Side-chain replacements in a minibinder against a RusA-like endonuclease

The target was a bacterial Holliday junction resolvase RusA-like endonuclease.

Target sequence: MLPFEFIVEGPPVSLQTKNRARLQAWKAKVNAAATSALANGTVAITDEVTFKVTYYYEGDSPDADNIIKPMQDALVGVVYVDDDQVVETSARKRNINGAYKIKGASPVIIEGFLNGVDFLHIKVEEFQHNQELD

Starting binder: QNFDFDFDFANATKEEVEEYALQMAIEFLERTGRLAAEDDGERELAKLYKKFRKLFLKAYKKAKKAQ

All structures and binding outcomes here were computed predictions, not measurements.

1. Per the model, D4->V/F52->L appeared to compromise binding severely. In the parent, D4 on the binder's strand lay against target K103 and hydrogen-bonded to the backbone of target G104, while F52 in helix 2 covered target I110 and L114. The mutant could not be placed reliably. Losing the hydrogen bond, the aromatic ring or both may have been responsible.

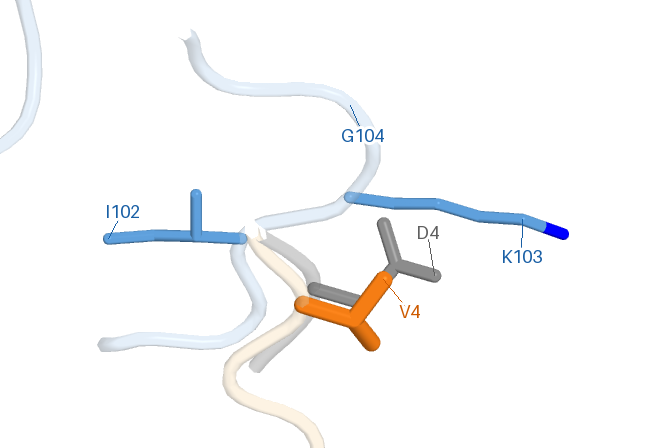
Binder D4->V beside target I102, K103 and G104, with the old side chain gray, the new one orange and target residues blue. Throughout, dashed lines are the polar contacts of just the one model drawn; some don't hold up in repeat predictions, and the text doesn't count them.

2. For K62->R, the model expected binding to hold. The helix 2 lysine had touched target N97 and G98, whereas arginine engaged only N97, adding a hydrogen bond. That looked like an even trade, and the parent stayed.

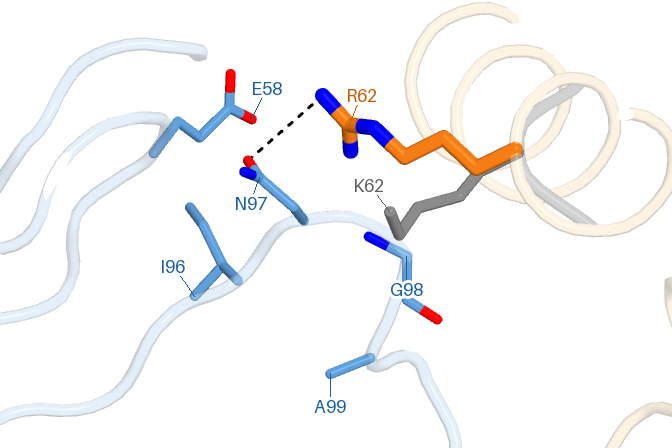
Binder K62->R near target E58, N97 and G98.

3. F28->D was predicted to make binding much weaker. From helix 1, F28 had rested on target P107, I110 and E111, and without it no convincing complex emerged. Aspartate probably suited neither the nonpolar patch nor the neighboring negative charge.

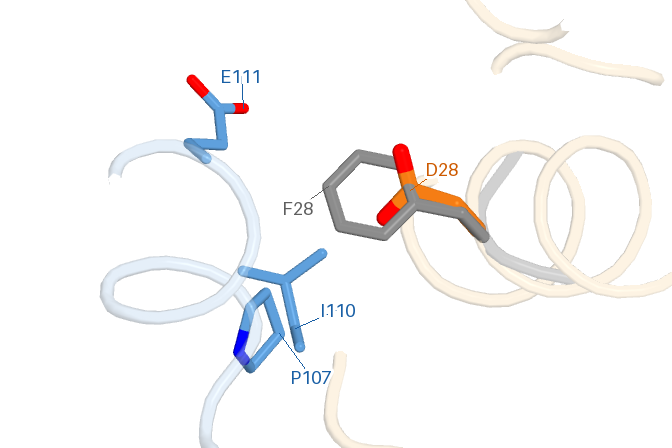
Binder F28->D overlaid on the parent's pose, with target P107, I110 and E111.

4. In the prediction, G41->E/K51->R appeared to boost binding, and this mutant became the parent. Both positions lay in helix 2, but 41 had no lasting target contact before or after. R51 kept lysine's contact with target L114 and added a salt bridge to E111 and a hydrogen bond to N115 on the same target helix. Arginine's broad guanidinium group suits such bridging, although neither replacement was tested alone.

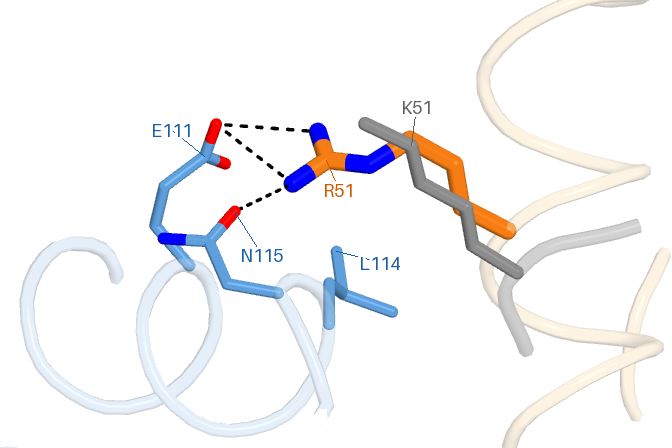
Binder K51->R with target E111, L114 and N115.

5. For F3->D/F5->L, the model expected binding to fall sharply. The parent's F3 and F5 had paired through their backbones with target I102, G104 and A105, while their rings together covered target I102, P107 and I110. The mutant had no dependable pose. A charge on this nonpolar surface was a plausible cause, but the smaller leucine may also have mattered.

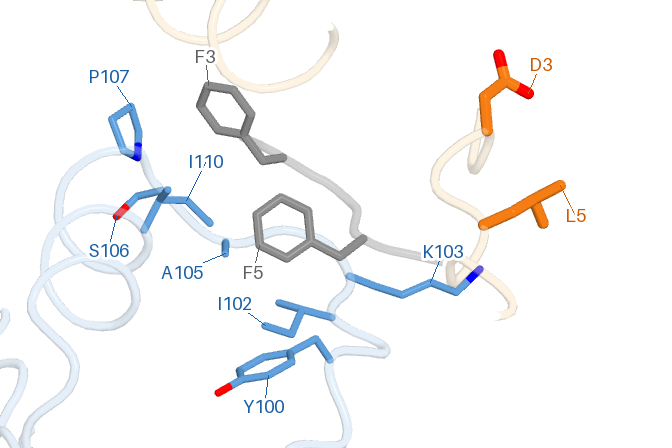
Binder F3->D/F5->L overlaid on the parent's pose, near target I102, A105, P107 and I110.

6. F3->Y made predicted binding weaker. Tyrosine retained the backbone hydrogen bonds to target G104 and A105 and the packing against target P107 and I110, so the contacts did not explain the loss. Perhaps the added hydroxyl was costly in such nonpolar surroundings.

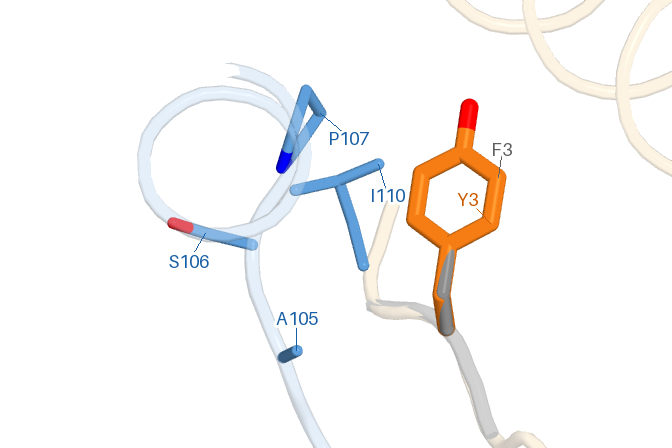
Binder F3->Y with target A105, S106, P107 and I110.

7. As modeled, F28->V/L55->R appeared to compromise binding. Valine only grazed target I110, where phenylalanine had covered both it and P107. In helix 2, R55 kept leucine's contact with target F113, hydrogen-bonded to its backbone, reached target I96 and formed a salt bridge with target E58. Binder F56 also met F113. These gains may have been outweighed by the lost ring or by the cost of partly burying arginine.

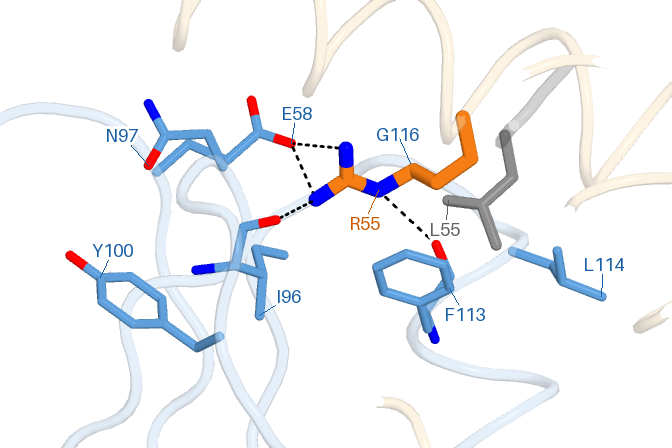
Binder L55->R among target E58, I96, F113 and L114.

8. For K54->R, the model expected binding to stay level. Neither side chain made a persistent target contact from this helix 2 position, so exchanging one positive charge for another presumably changed little. The parent was kept.

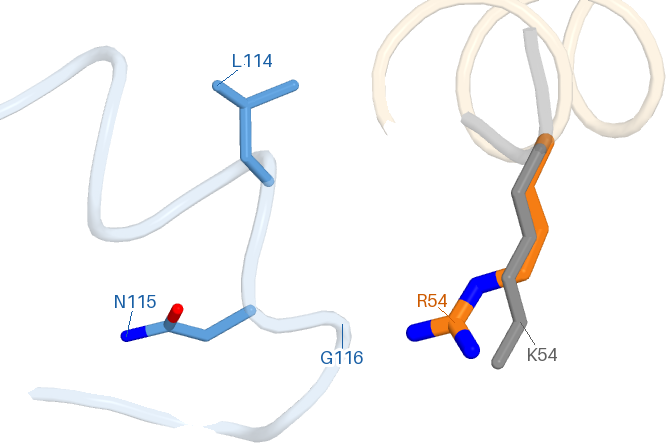
Binder K54->R with target L114, N115 and G116.

9. A25->D was predicted to make binding far weaker. A25 in helix 1 had no stable contact with the target, yet the mutant could not be positioned with confidence. With no direct contact to account for this, one possibility was that aspartate disturbed the binder's own helix packing.

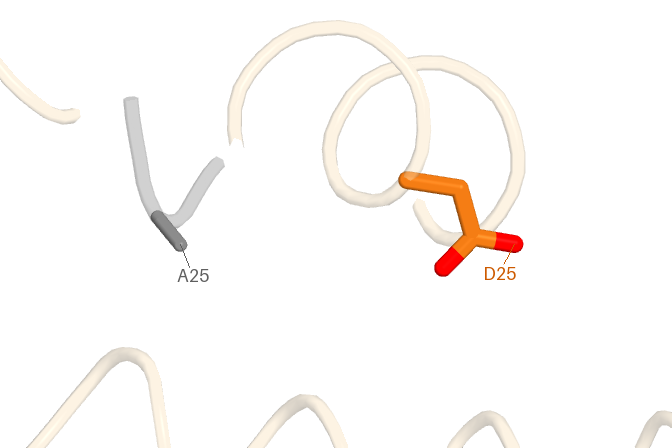
Binder A25->D overlaid on the parent's pose, with no target residue near enough to draw.

10. Per the model, D6->E/F28->W appeared to compromise binding badly. Loop residue D6 had formed salt bridges with target K101 and K103, while glutamate merely leaned on K101. Tryptophan still covered target P107 and I110. Elsewhere, binder F5 lost I110 and binder F7 gained a backbone hydrogen bond to target Y100. Broken charge pairing and crowding by the larger ring were both plausible causes.

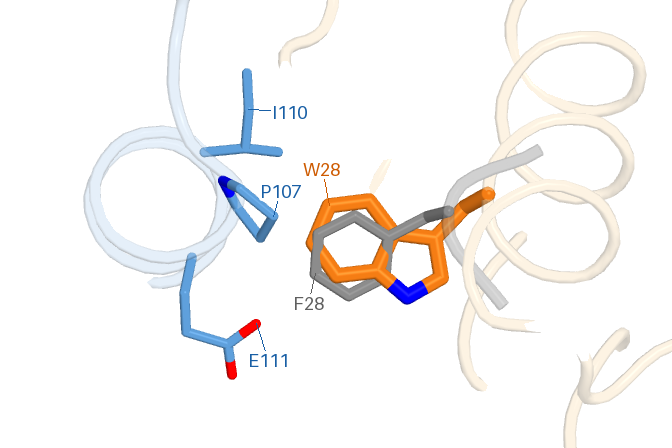
Binder F28->W with target P107, I110 and E111.

11. For Q1->M/K62->L, the model expected binding to hold, and the parent stayed. At the binder's N-terminus, methionine settled on target P107, which glutamine had only brushed. L62 gave up the salt bridge that K62 made with target E58 in this parent and touched target G98 instead. The effects were either small or offsetting.

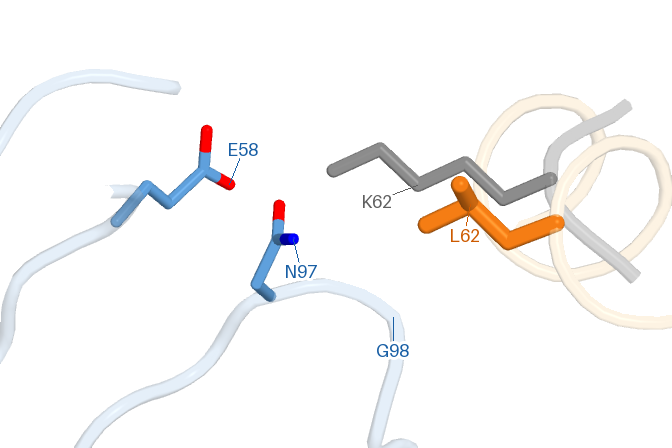
Binder K62->L near target E58, N97 and G98.

12. F5->W/T32->W made computed binding much weaker. W5 kept phenylalanine's contacts with target I102 and I110 and added target K101, while W32 in helix 1 sat on target P107 as threonine had. However, the binder shifted, and its F3 lost contact with P107. Two bulky indoles may have been more than the original arrangement could accommodate.

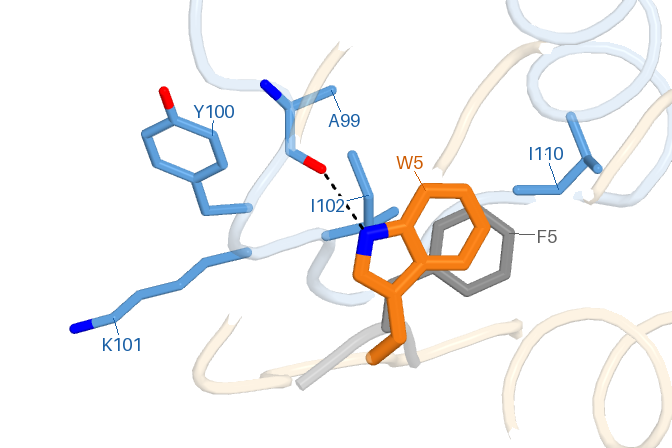
Binder F5->W near target Y100, K101, I102 and I110.

13. In the prediction, D4->M/K62->M appeared to be neutral and was not carried forward. M4 stayed against target K103 but lost the hydrogen bond to target G104. M62 exchanged the salt bridge with target E58 for contact with target G98. Neither polar interaction therefore seemed indispensable.

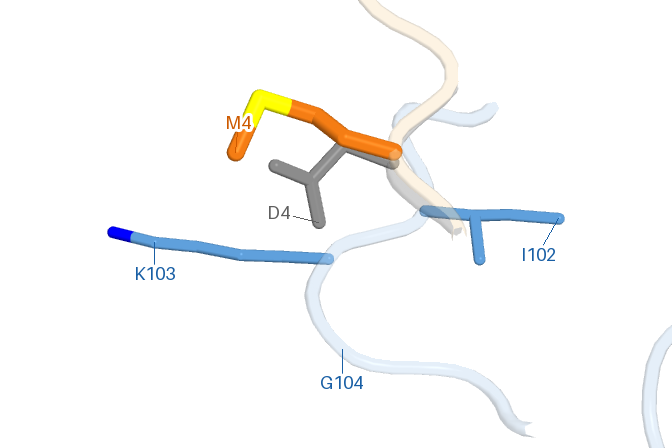
Binder D4->M beside target I102, K103 and G104.

14. For R51->W, the model expected binding to fall steeply. Arginine had spanned target E111, L114 and N115, whereas the mutant yielded no trustworthy complex. A wide, rigid ring probably fitted poorly where a flexible chain had lain along the target helix.

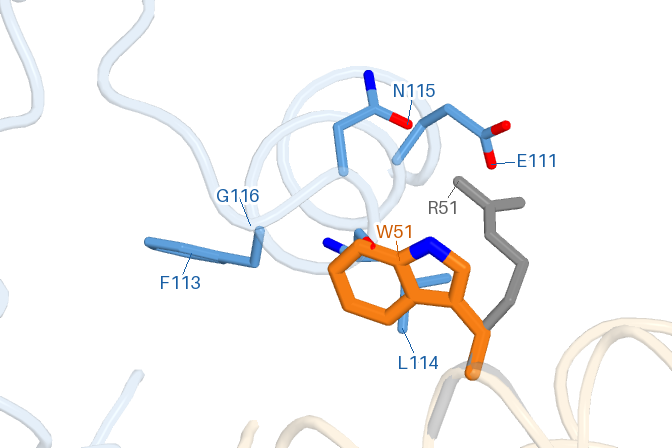
Binder R51->W overlaid on the parent's pose, near target E111, L114 and N115.

15. A59->M/K62->A was predicted to make binding stronger, and both replacements entered the parent. A59 in helix 2 had touched target Y100, and the longer methionine reached target A99 as well. A62 lost the salt bridge to target E58 and lay against target G98. Leucine and methionine had made that same exchange at 62 in neutral mutants, which pointed toward the added nonpolar packing of M59 without isolating it.

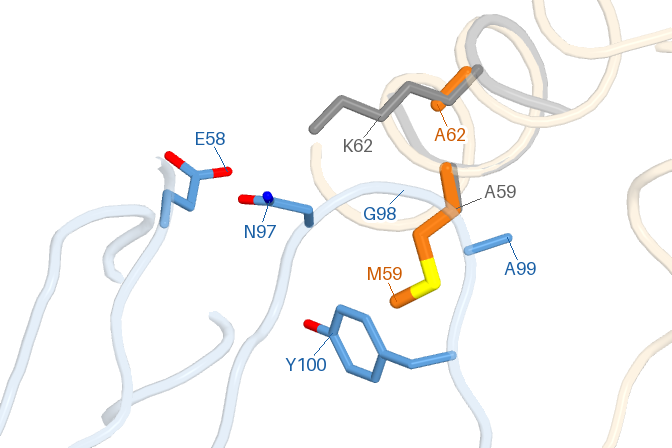
Binder A59->M/K62->A with target E58, G98, A99 and Y100.

16. As modeled, R51->P/A63->G appeared to compromise binding. Proline kept contact with target L114 but lost the polar links to target E111 and N115, and binder L55 came away from target F113. Position 63 only skimmed target A99 either way. Both proline and glycine tend to destabilize helices, so a less regular helix 2 was a reasonable explanation.

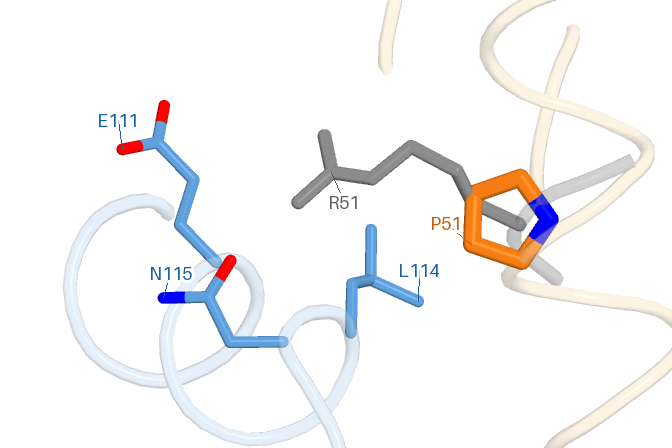
Binder R51->P with target E111, L114 and N115.

17. For F3->L/F5->W, the model expected binding to fall. L3 preserved the backbone pairing but no longer reached target P107 or I110. W5 kept the old contacts and added target K101, F113 and a hydrogen bond to the backbone of target A99. Binder F7, F9 and A63 gained contacts with target Y100, while binder R34 lost its salt bridge to target E111 and binder A62 left target G98. The new contacts apparently could not make up for those surrendered.

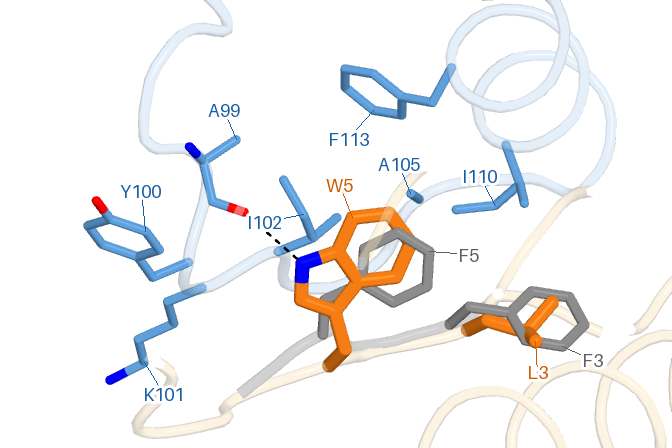
Binder F3->L/F5->W near target A99, K101, I102, A105, I110 and F113.

18. F5->Y made predicted binding stronger, and the mutant became the parent. Like phenylalanine, tyrosine paired with the backbone of target I102 and nestled against I102 and I110. The only new contact was elsewhere, between binder L55 and target L114. The hydroxyl had no identified partner, so the cause remained unclear, though a subtle improvement in seating was possible.

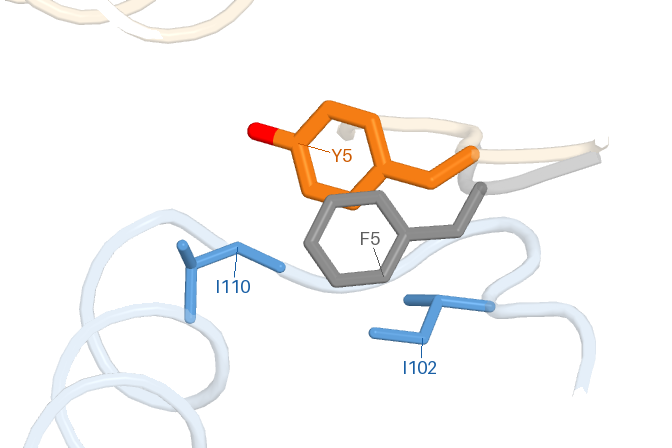
Binder F5->Y with target I102 and I110.

19. Per the model, N2->H/R51->A appeared to be neutral, so the parent stayed. In the binder's N-terminal loop, H2 kept target G104 but lost A105. A51 touched target L114 without arginine's links to E111 and N115. Binder T32 also left target P107, and binder L55 left target F113 and L114. The contacts did not explain this tolerance. Unless histidine compensated, arginine's polar bonds mattered less than they seemed to.

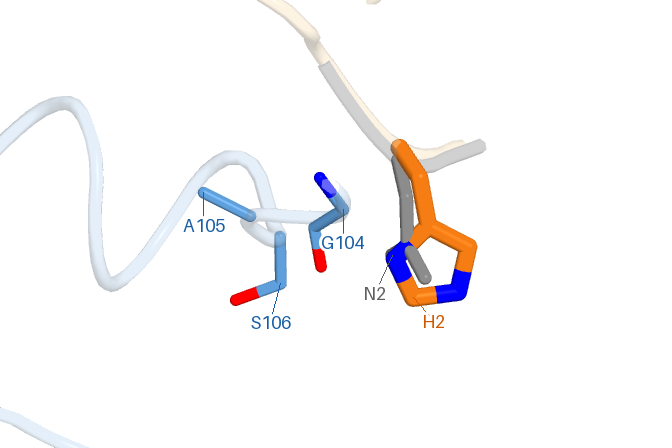
Binder N2->H beside target G104, A105 and S106.

The best design was mutant 18, which carried F5->Y/G41->E/K51->R/A59->M/K62->A and was predicted to bind far better than the start, with a confidently modeled interface.

Final binder: QNFDYDFDFANATKEEVEEYALQMAIEFLERTGRLAAEDDEERELAKLYKRFRKLFLKMYKAAKKAQ

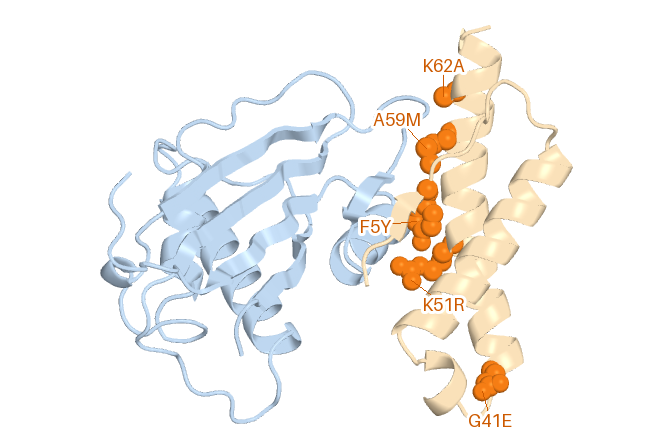
The final complex, with the target pale blue, the binder pale orange and side chains that differ from the start as orange spheres.

The predictions favored a binder strand paired with the backbone of target I102, G104 and A105, with aromatic rings gathered around target I110. On the binder, that meant phenylalanine at 3, 28 and 52 and tyrosine at 5, although 52 was never varied alone. The preferences were local: the hydroxyl that helped at 5 hurt at 3.

Along binder helix 2, the favored combination put leucine at 55 against target F113 and L114, and methionine at 59 against target A99 and Y100, accompanied by alanine at the tolerant position 62. Arginine at 51 arrived with glutamate at 41, but alanine was accepted at 51 in one pairing. Salt bridges joined binder D6 to target K101, binder R34 and R51 to target E111, and binder K58 to target E58, though none was shown to be essential.

The predictions disfavored binders with aspartate at 3, 25 or 28, smaller aliphatic residues in place of the interface rings, tryptophan at 5, 28, 32 or 51, or proline at 51 with glycine at 63, with much of that evidence coming from paired replacements. Overall, they favored well-fitted nonpolar side chains over extra bulk or simply more contacts.